The starting design was a helical minibinder of 94 residues, set against a flavodoxin from Niallia.

Target sequence: MEIAVIYATMSGNTEAIADCIVEGLHRKNYSADIMEIPDIYTMEQVKNYDLVYLGLYTWGEGDFPEECLDMVDGLQGERWDGKHFALFGSGDRSYEHFCGALDRLKEILINRGAIVVAEPLRIEMAPDKEEEEEIFEYVKETLKGAKISNKV

Starting binder: MSEEERIRFLAELRRERRKVKRKFYPFYRAVEEKAKRIREKGEKNRNPKDYLHEEIFAAKEQELEERFEEVFERYPGGRELGEELLERRRSRRR

Predicted starting complex, target first:
């Protein structure tokens, strides 16, 4: 199973979540390629993977970060049948739609035939020690979901 | 540009982007911490993220463009490929 962790980060919060995901994967004897969203120029770079952890921070009231817009357009322009995604992100509770970009991204992926293997993981700012354990459990859940969904 | 030069060019752009973004992490974190303290105290002040993030973003993008220009000049065809990549990132209709 080919796994990628793909994310955008502004202040390092989303990067910290991604690092915990990578650690959780290593604890389960999986490796993953790590990429930042601005470095993705073609959807081929995403389609090579069976499970993609896709992470965003939310801009303002549920908007996508500007640096993510090209990738979101690319996702909307393709079919993702048989591909698994696990969404994560950092947000700010001072806005009405906490981590609202993740909900919009989930809808886009599902509408394009993708399987979103679990509820999006939502962290305010960077994860604390208790939240690190939540991320490890999220990795266990999403790996299980990707294995079950791969059955023909 | 040869395939090997293209790979090195893109890798160099990635390294510069990461350096610049990480340089600006403390500024964004300071604003986030201030916003959190204001919220926790129940103060009805304007969220500093609504106006400070924009200024930090502009400074970050300016430095990124300057560093990218230096990379563009080090590679044959780098300006043409780099301008194409920058146009995609600055697309205003996406």
């Amino acid at each position: 199973m080919e796994i990628a962790v793909i994310y955008a980060t502004m202040s390092g919060n989303t990067e910290a979540i991604a690092d915990c995901i990578v650690e959780g994967l290593h604890r389960k004897n999986y490796s993953a390629d790590i990429m930042e969203i601005p470095d993705i120029y073609t959807m081929e770079q995403v389609k090579n993977y069976d499970l993609v952890y896709l992470g965003l921070y939310t801009w303002g009231e549920g908007d996508f970060p500007e640096e993510c817009l090209d990738m979101v357009d690319g996702l909307q322009g393709e079919r993702w049948d048989g591909k698994h995604f696990a969404l994560f992100g950092s947000g700010d509770r001072s806005y009405e739609h906490f981590c609202g970009a993740l909900d919009r991204l989930k809808e886009i992926l599902i509408n394009r035939g993708a399987i979103v293997v679990a509820e999006p993981l939502r962290i305010e700012m960077a994860p604390d020690k208790e939240e690190e354990e939540e991320i490890f459990e999220y990795v266990k859940e999403t790996l299980k979901g990707a294995k079950i969904s791969n059955k023909v | 540009m040869s395939e090997e030069e293209r790979i090195r060019f893109l890798a160099e752009l990635r390294r510069e982007r990461r350096k610049v973004k990480r340089k600006f992490y403390p500024f964004y974190r300071a604003v986030e911490e201030k916003a959190k303290r204001i919220r926790e105290k129940g103060e009805k002040n304007r969220n500093p993220k609504d106006y400070l993030h924009e200024e930090i973003f502009a400074a970050k993008e300016q430095e990124l463009e300057e560093r990218f220009e230096e990379v563009f000049e080090r590679y044959p065809g780098g300006r043409e490929l780099g301008e194409e990549l920058l146009e995609r990132r600055r697309s205003r209709r996406r």

The binder's first helix lay along an acidic surface, with R17, R18, K21 and R22 forming salt bridges and Y25 and Y28 resting on the target's T9–G12 loop. The binder loop after it reached target W59 and Y95, while its third helix touched target Y41. All structures and binding effects described here were computed, not measured in a laboratory.

## Trial 1: R14K/R39D

Binder R14 packed against target D39, while binder R39 formed salt bridges with target D92 and E124 and touched S94. The double swap was predicted to bind far worse. No reliable pose emerged. Placing an aspartate beside two target carboxylates plausibly caused repulsion, although neither swap was tested alone.

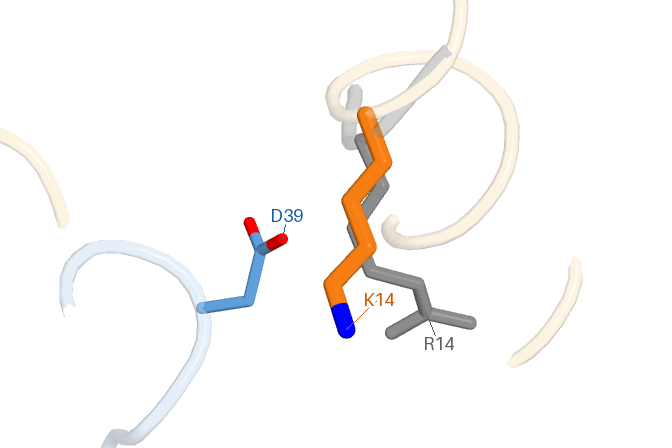
R14K near target D39, overlaid on the earlier pose, with the old side chain gray, the new one orange and target residues blue. Only one of the repeated predictions is pictured each time, with dashes for its possible hydrogen bonds; a bond that most other predictions lack is treated as absent in the text.

## Trial 2: N47L

N47, in the binder's loop, hydrogen-bonded to target S94. With leucine there, predicted affinity was essentially unaltered. L47 found no lasting contact, suggesting that the hydrogen bond had contributed little.

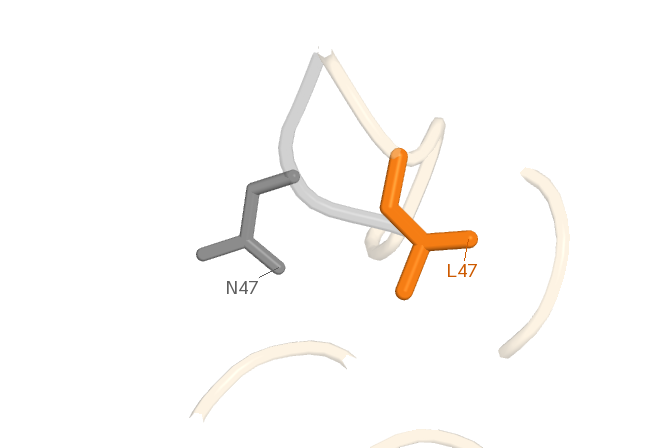
N47L, with no target residue near enough to draw.

## Trial 3: N47D

The same S94-bonding asparagine became aspartate. The modelled complex appeared about as stable as before, and the parent sequence stayed. D47 hydrogen-bonded to target Y95 while binder D50 lost its bond to that residue, perhaps an even exchange.

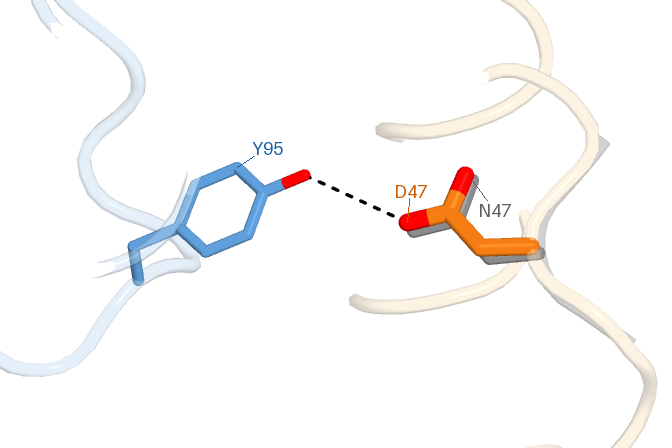
N47D beside target Y95.

## Trial 4: H53N

H53, also in the binder's loop, packed against target M10 and W59. The predicted advantage went to the variant, which became the parent sequence. N53 made no persistent contact, but binder E32 now packed against and hydrogen-bonded to target W59. Removing the ring may have made room for this arrangement, outweighing lost salt bridges to target D92 and E124.

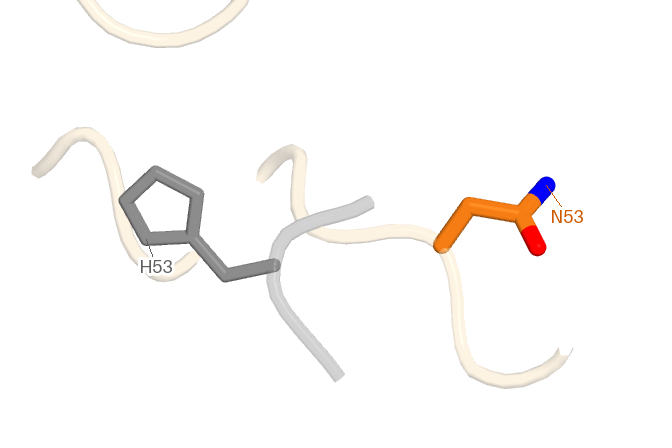
H53N, with no target residue within drawing range.

## Trial 5: R14N/R18N

Binder R14 lay against target D39, and binder R18 bonded to target Y7 and paired with E15 and E36. The prediction marked this variant as a much poorer binder. It could not be placed with confidence, probably because short, neutral amides could not replace two long cations on an acidic surface.

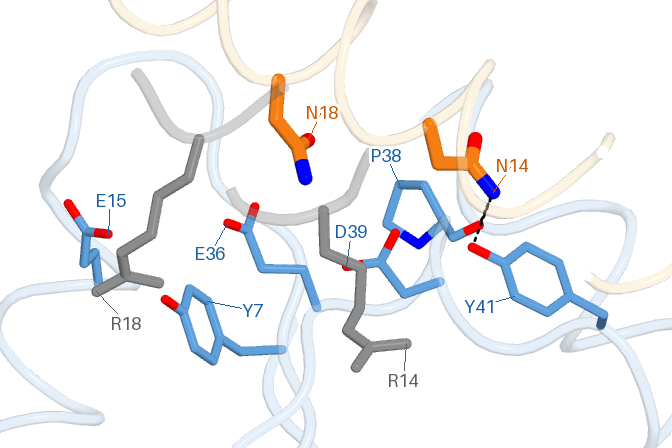
R14N/R18N with target Y7, E15, E36, P38, D39 and Y41.

## Trial 6: N47G/P48L/F68Y

In the parent sequence, N47 now bonded to the backbone of target W59 and P48 packed against that residue, while F68 in the second helix had no regular partner. Predicted affinity was compromised. The pose shifted, none of the new residues held a contact, and binder E32 lost W59. Since other swaps at 47 had been tolerated earlier, losing the rigid proline was a plausible but unproven cause.

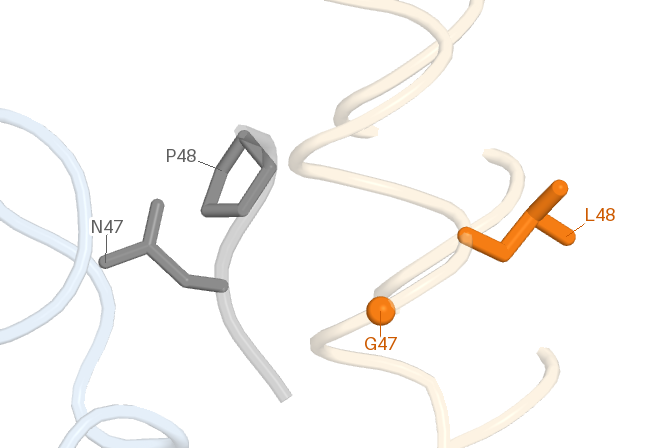
N47G/P48L, with no target residue close enough to show.

## Trial 7: R39H

Binder R39 now hydrogen-bonded to the side chain and backbone of target S94 and packed against S94 and Y95. Carrying histidine, the modelled complex seemed about equally stable, and the parent sequence was kept. H39 reproduced those contacts, so hydrogen bonding and packing apparently mattered more here than a full positive charge.

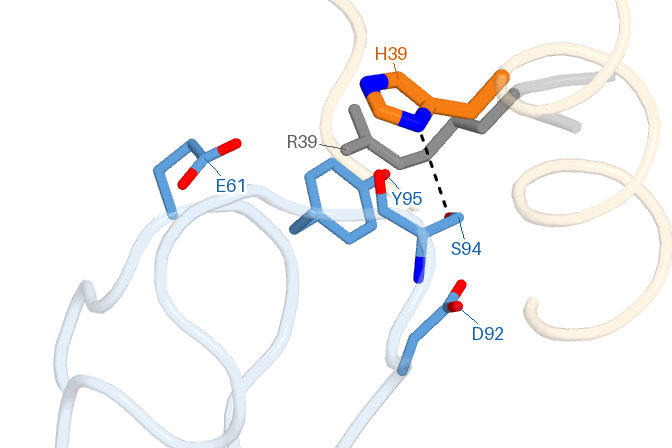
R39H with target E61, D92, S94 and Y95.

## Trial 8: K21R/Y25L

Binder K21 bonded to the backbone of target T9 and paired with E67. Binder Y25 covered the target's T9–G12 loop and bonded to E15. The computed comparison favored the variant, making it the parent sequence.

In a shifted pose, R21 packed against target T9 and bridged E15 and E36, while L25 only grazed S11. Binder R14 moved onto target I34 and E36. Arginine's broad guanidinium may have suited the paired carboxylates, with the smaller leucine allowing it access, but the two effects were not separated.

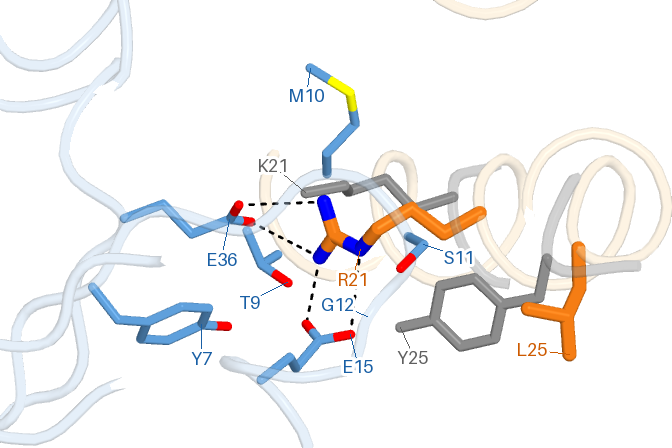
K21R/Y25L with target Y7, T9, M10, S11, G12, E15 and E36.

## Trial 9: Y28W/R29L/K49M

Binder Y28 rested on target M10 and S11, binder R29 brushed S11 and N13, and binder K49 paired with target E66. The result was predicted to be a far weaker binder. W28 kept the same partners, L29 had no stable contact, and M49 packed against target W59. Removing two positive charges may have hurt against this acidic protein, though the contacts did not clearly explain so large a drop.

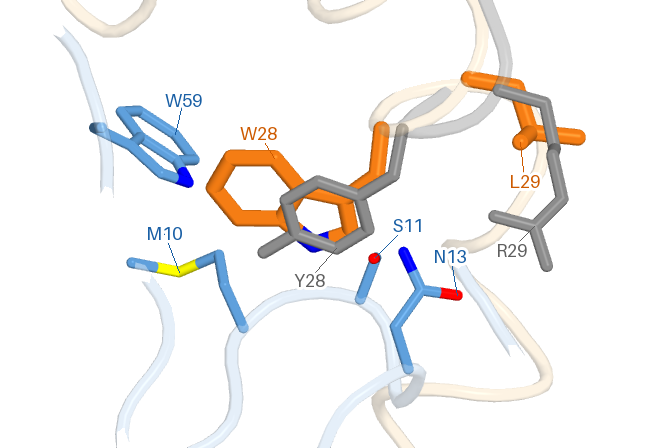
Y28W/R29L with target M10, S11, N13 and W59.

## Trial 10: R18F/R29Y/L81F

Binder R18 now formed salt bridges with target E15 and D19, binder R29 made only glancing contacts, and L81 in the third helix packed against target Y41. Predicted affinity fell sharply. No dependable pose was found. Phenylalanine could not pair with carboxylates, a likely contributor, although any of the three rings might have caused crowding.

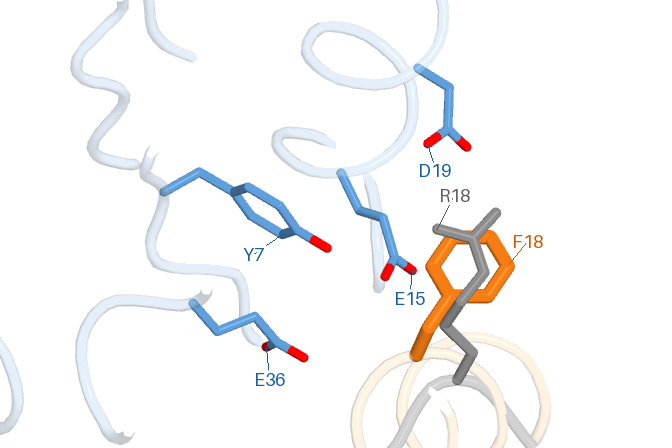
R18F overlaid on the earlier pose, with target Y7, E15, D19 and E36.

## Trial 11: L13F/R18A/N45S

Binder L13 skimmed target D39, binder R18 held E15 and D19, and binder N45 bonded to the backbone of target S94 and touched Y95. The modelled complex appeared far less stable than that of the parent sequence. F13 remained peripheral, S45 kept only the packing, and A18 scarcely reached target E15. The lost salt bridges were the likeliest cause, as every variant lacking R18 had fared very poorly, though always alongside other swaps.

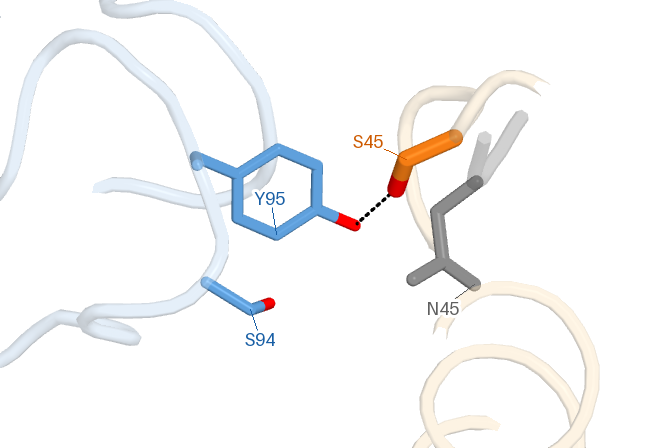
N45S with target S94 and Y95.

## Trial 12: L25M/Y28F/R46N

Binder L25 grazed target S11, binder Y28 packed against M10 and S11, and binder R46 lightly touched target Y95. The variant held the predicted advantage and became the parent sequence.

M25 remained marginal, and F28 kept the packing without a hydroxyl. N46 made a backbone hydrogen bond to target Y95, while binder R14 gained a hydrogen bond to target Y7 and a salt bridge with D19. The benefit may have come from better seating at both sites, and no single swap could be credited.

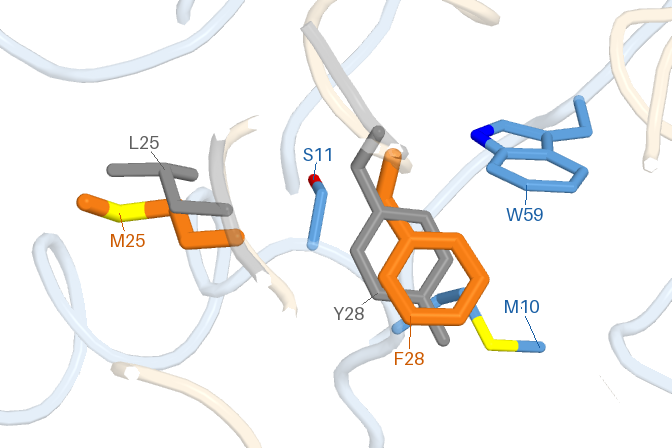
L25M/Y28F with target M10, S11 and W59.

## Trial 13: R14T/F27R/R88L

Binder R14 now engaged target Y7, D19, I34 and E36. Binder F27 had no steady partner, and binder R88 packed against target Y41 and paired with D70. The prediction indicated a worse binder. The pose moved: T14 touched only target D39, R27 found no partner, L88 barely reached D70, and binder R18 lost target E15. Two charged anchors had probably been surrendered together.

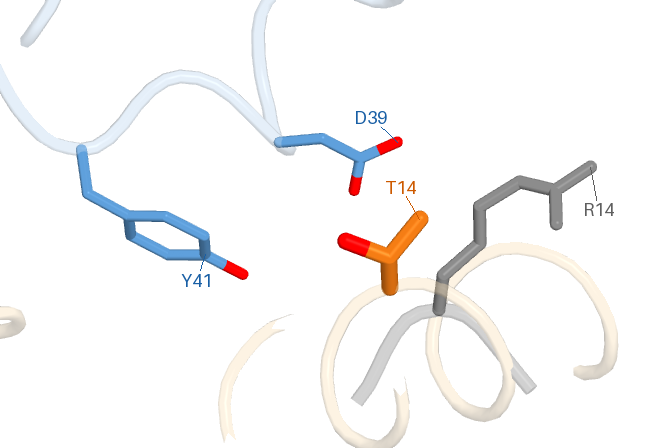
R14T with target D39 and Y41.

## Trial 14: R29Q/R88L/R89K

Binder R29 hydrogen-bonded to target N13, binder R88 held Y41 and D70, and binder R89 brushed target P38. Predicted affinity declined. Q29 bonded to the backbone of target S11, and K89 to that of P38 and I40. These gains apparently did not offset the loss of the target D70 salt bridge and of binder R14's bonds to Y7 and D19.

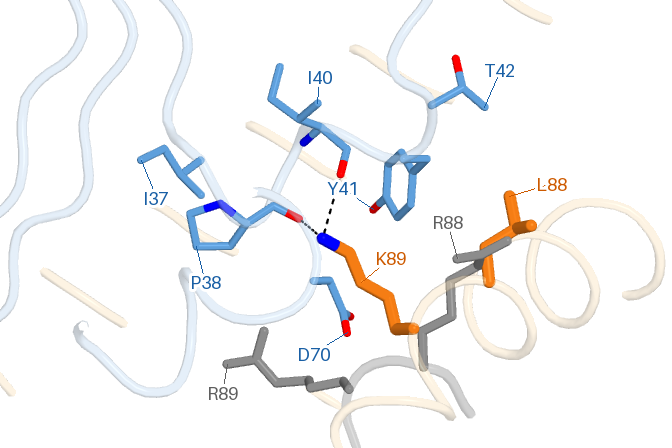
R88L/R89K with target I37, P38, I40, Y41, T42 and D70.

## Trial 15: R14T/L81E/R89K

Binder R14 spanned target Y7, D19, I34 and E36, binder L81 lay against target Y41, and binder R89 just reached P38. Carrying these swaps, the modelled complex appeared less stable. T14 touched target D39 and bonded to Y41 in a displaced pose, while E81 and K89 held no contacts. Binder R18 again lost target E15, suggesting that R14 helped position the first helix.

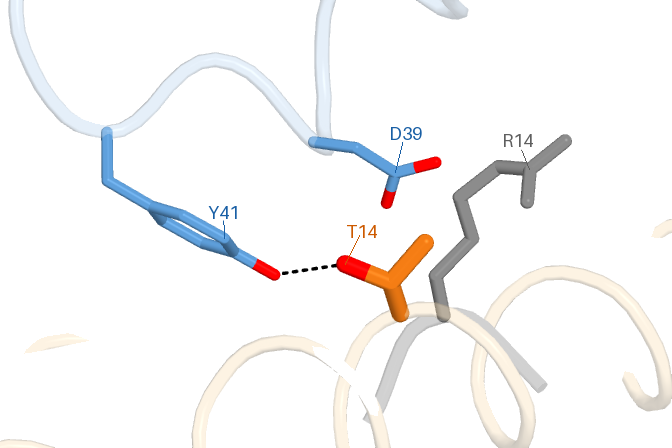
R14T beside target D39 and Y41.

## What the target favors

The best design came from trial 12 and carried K21R/Y25M/Y28F/R46N/H53N relative to the start. It had a confidently modelled interface and was predicted to bind far better than the starting design.

Final binder: MSEEERIRFLAELRRERRKVRRKFMPFFRAVEEKAKRIREKGEKNNNPKDYLNEEIFAAKEQELEERFEEVFERYPGGRELGEELLERRRSRRR

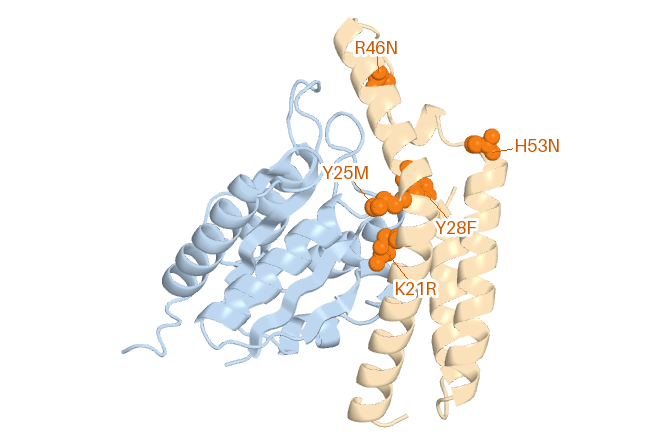
The final complex, with the target pale blue, the binder pale orange and side chains that differ from the start as orange spheres.

The predictions favored long, positive side chains along the first helix, with binder R14, R17, R18 and R21 meeting target E15, D19, E36 and D39. Binder K36 paired with target D92 and E124, and binder R88 and R92 with target D70. Packing complemented these charges: binder F28 against target M10 and S11, binder L81 and L85 against target Y41, and binder E32, N47, P48, K49 and L52 around target W59.

The models preferred asparagine to histidine at binder position 53 and did not require an aromatic ring at 25. Position 39 accepted arginine or histidine, and position 47 tolerated leucine or aspartate in the starting design. They argued against replacing R14, R18 or R88, against acids at 39 or 81, and against disturbing P48, although each of these cautions rested on combined swaps.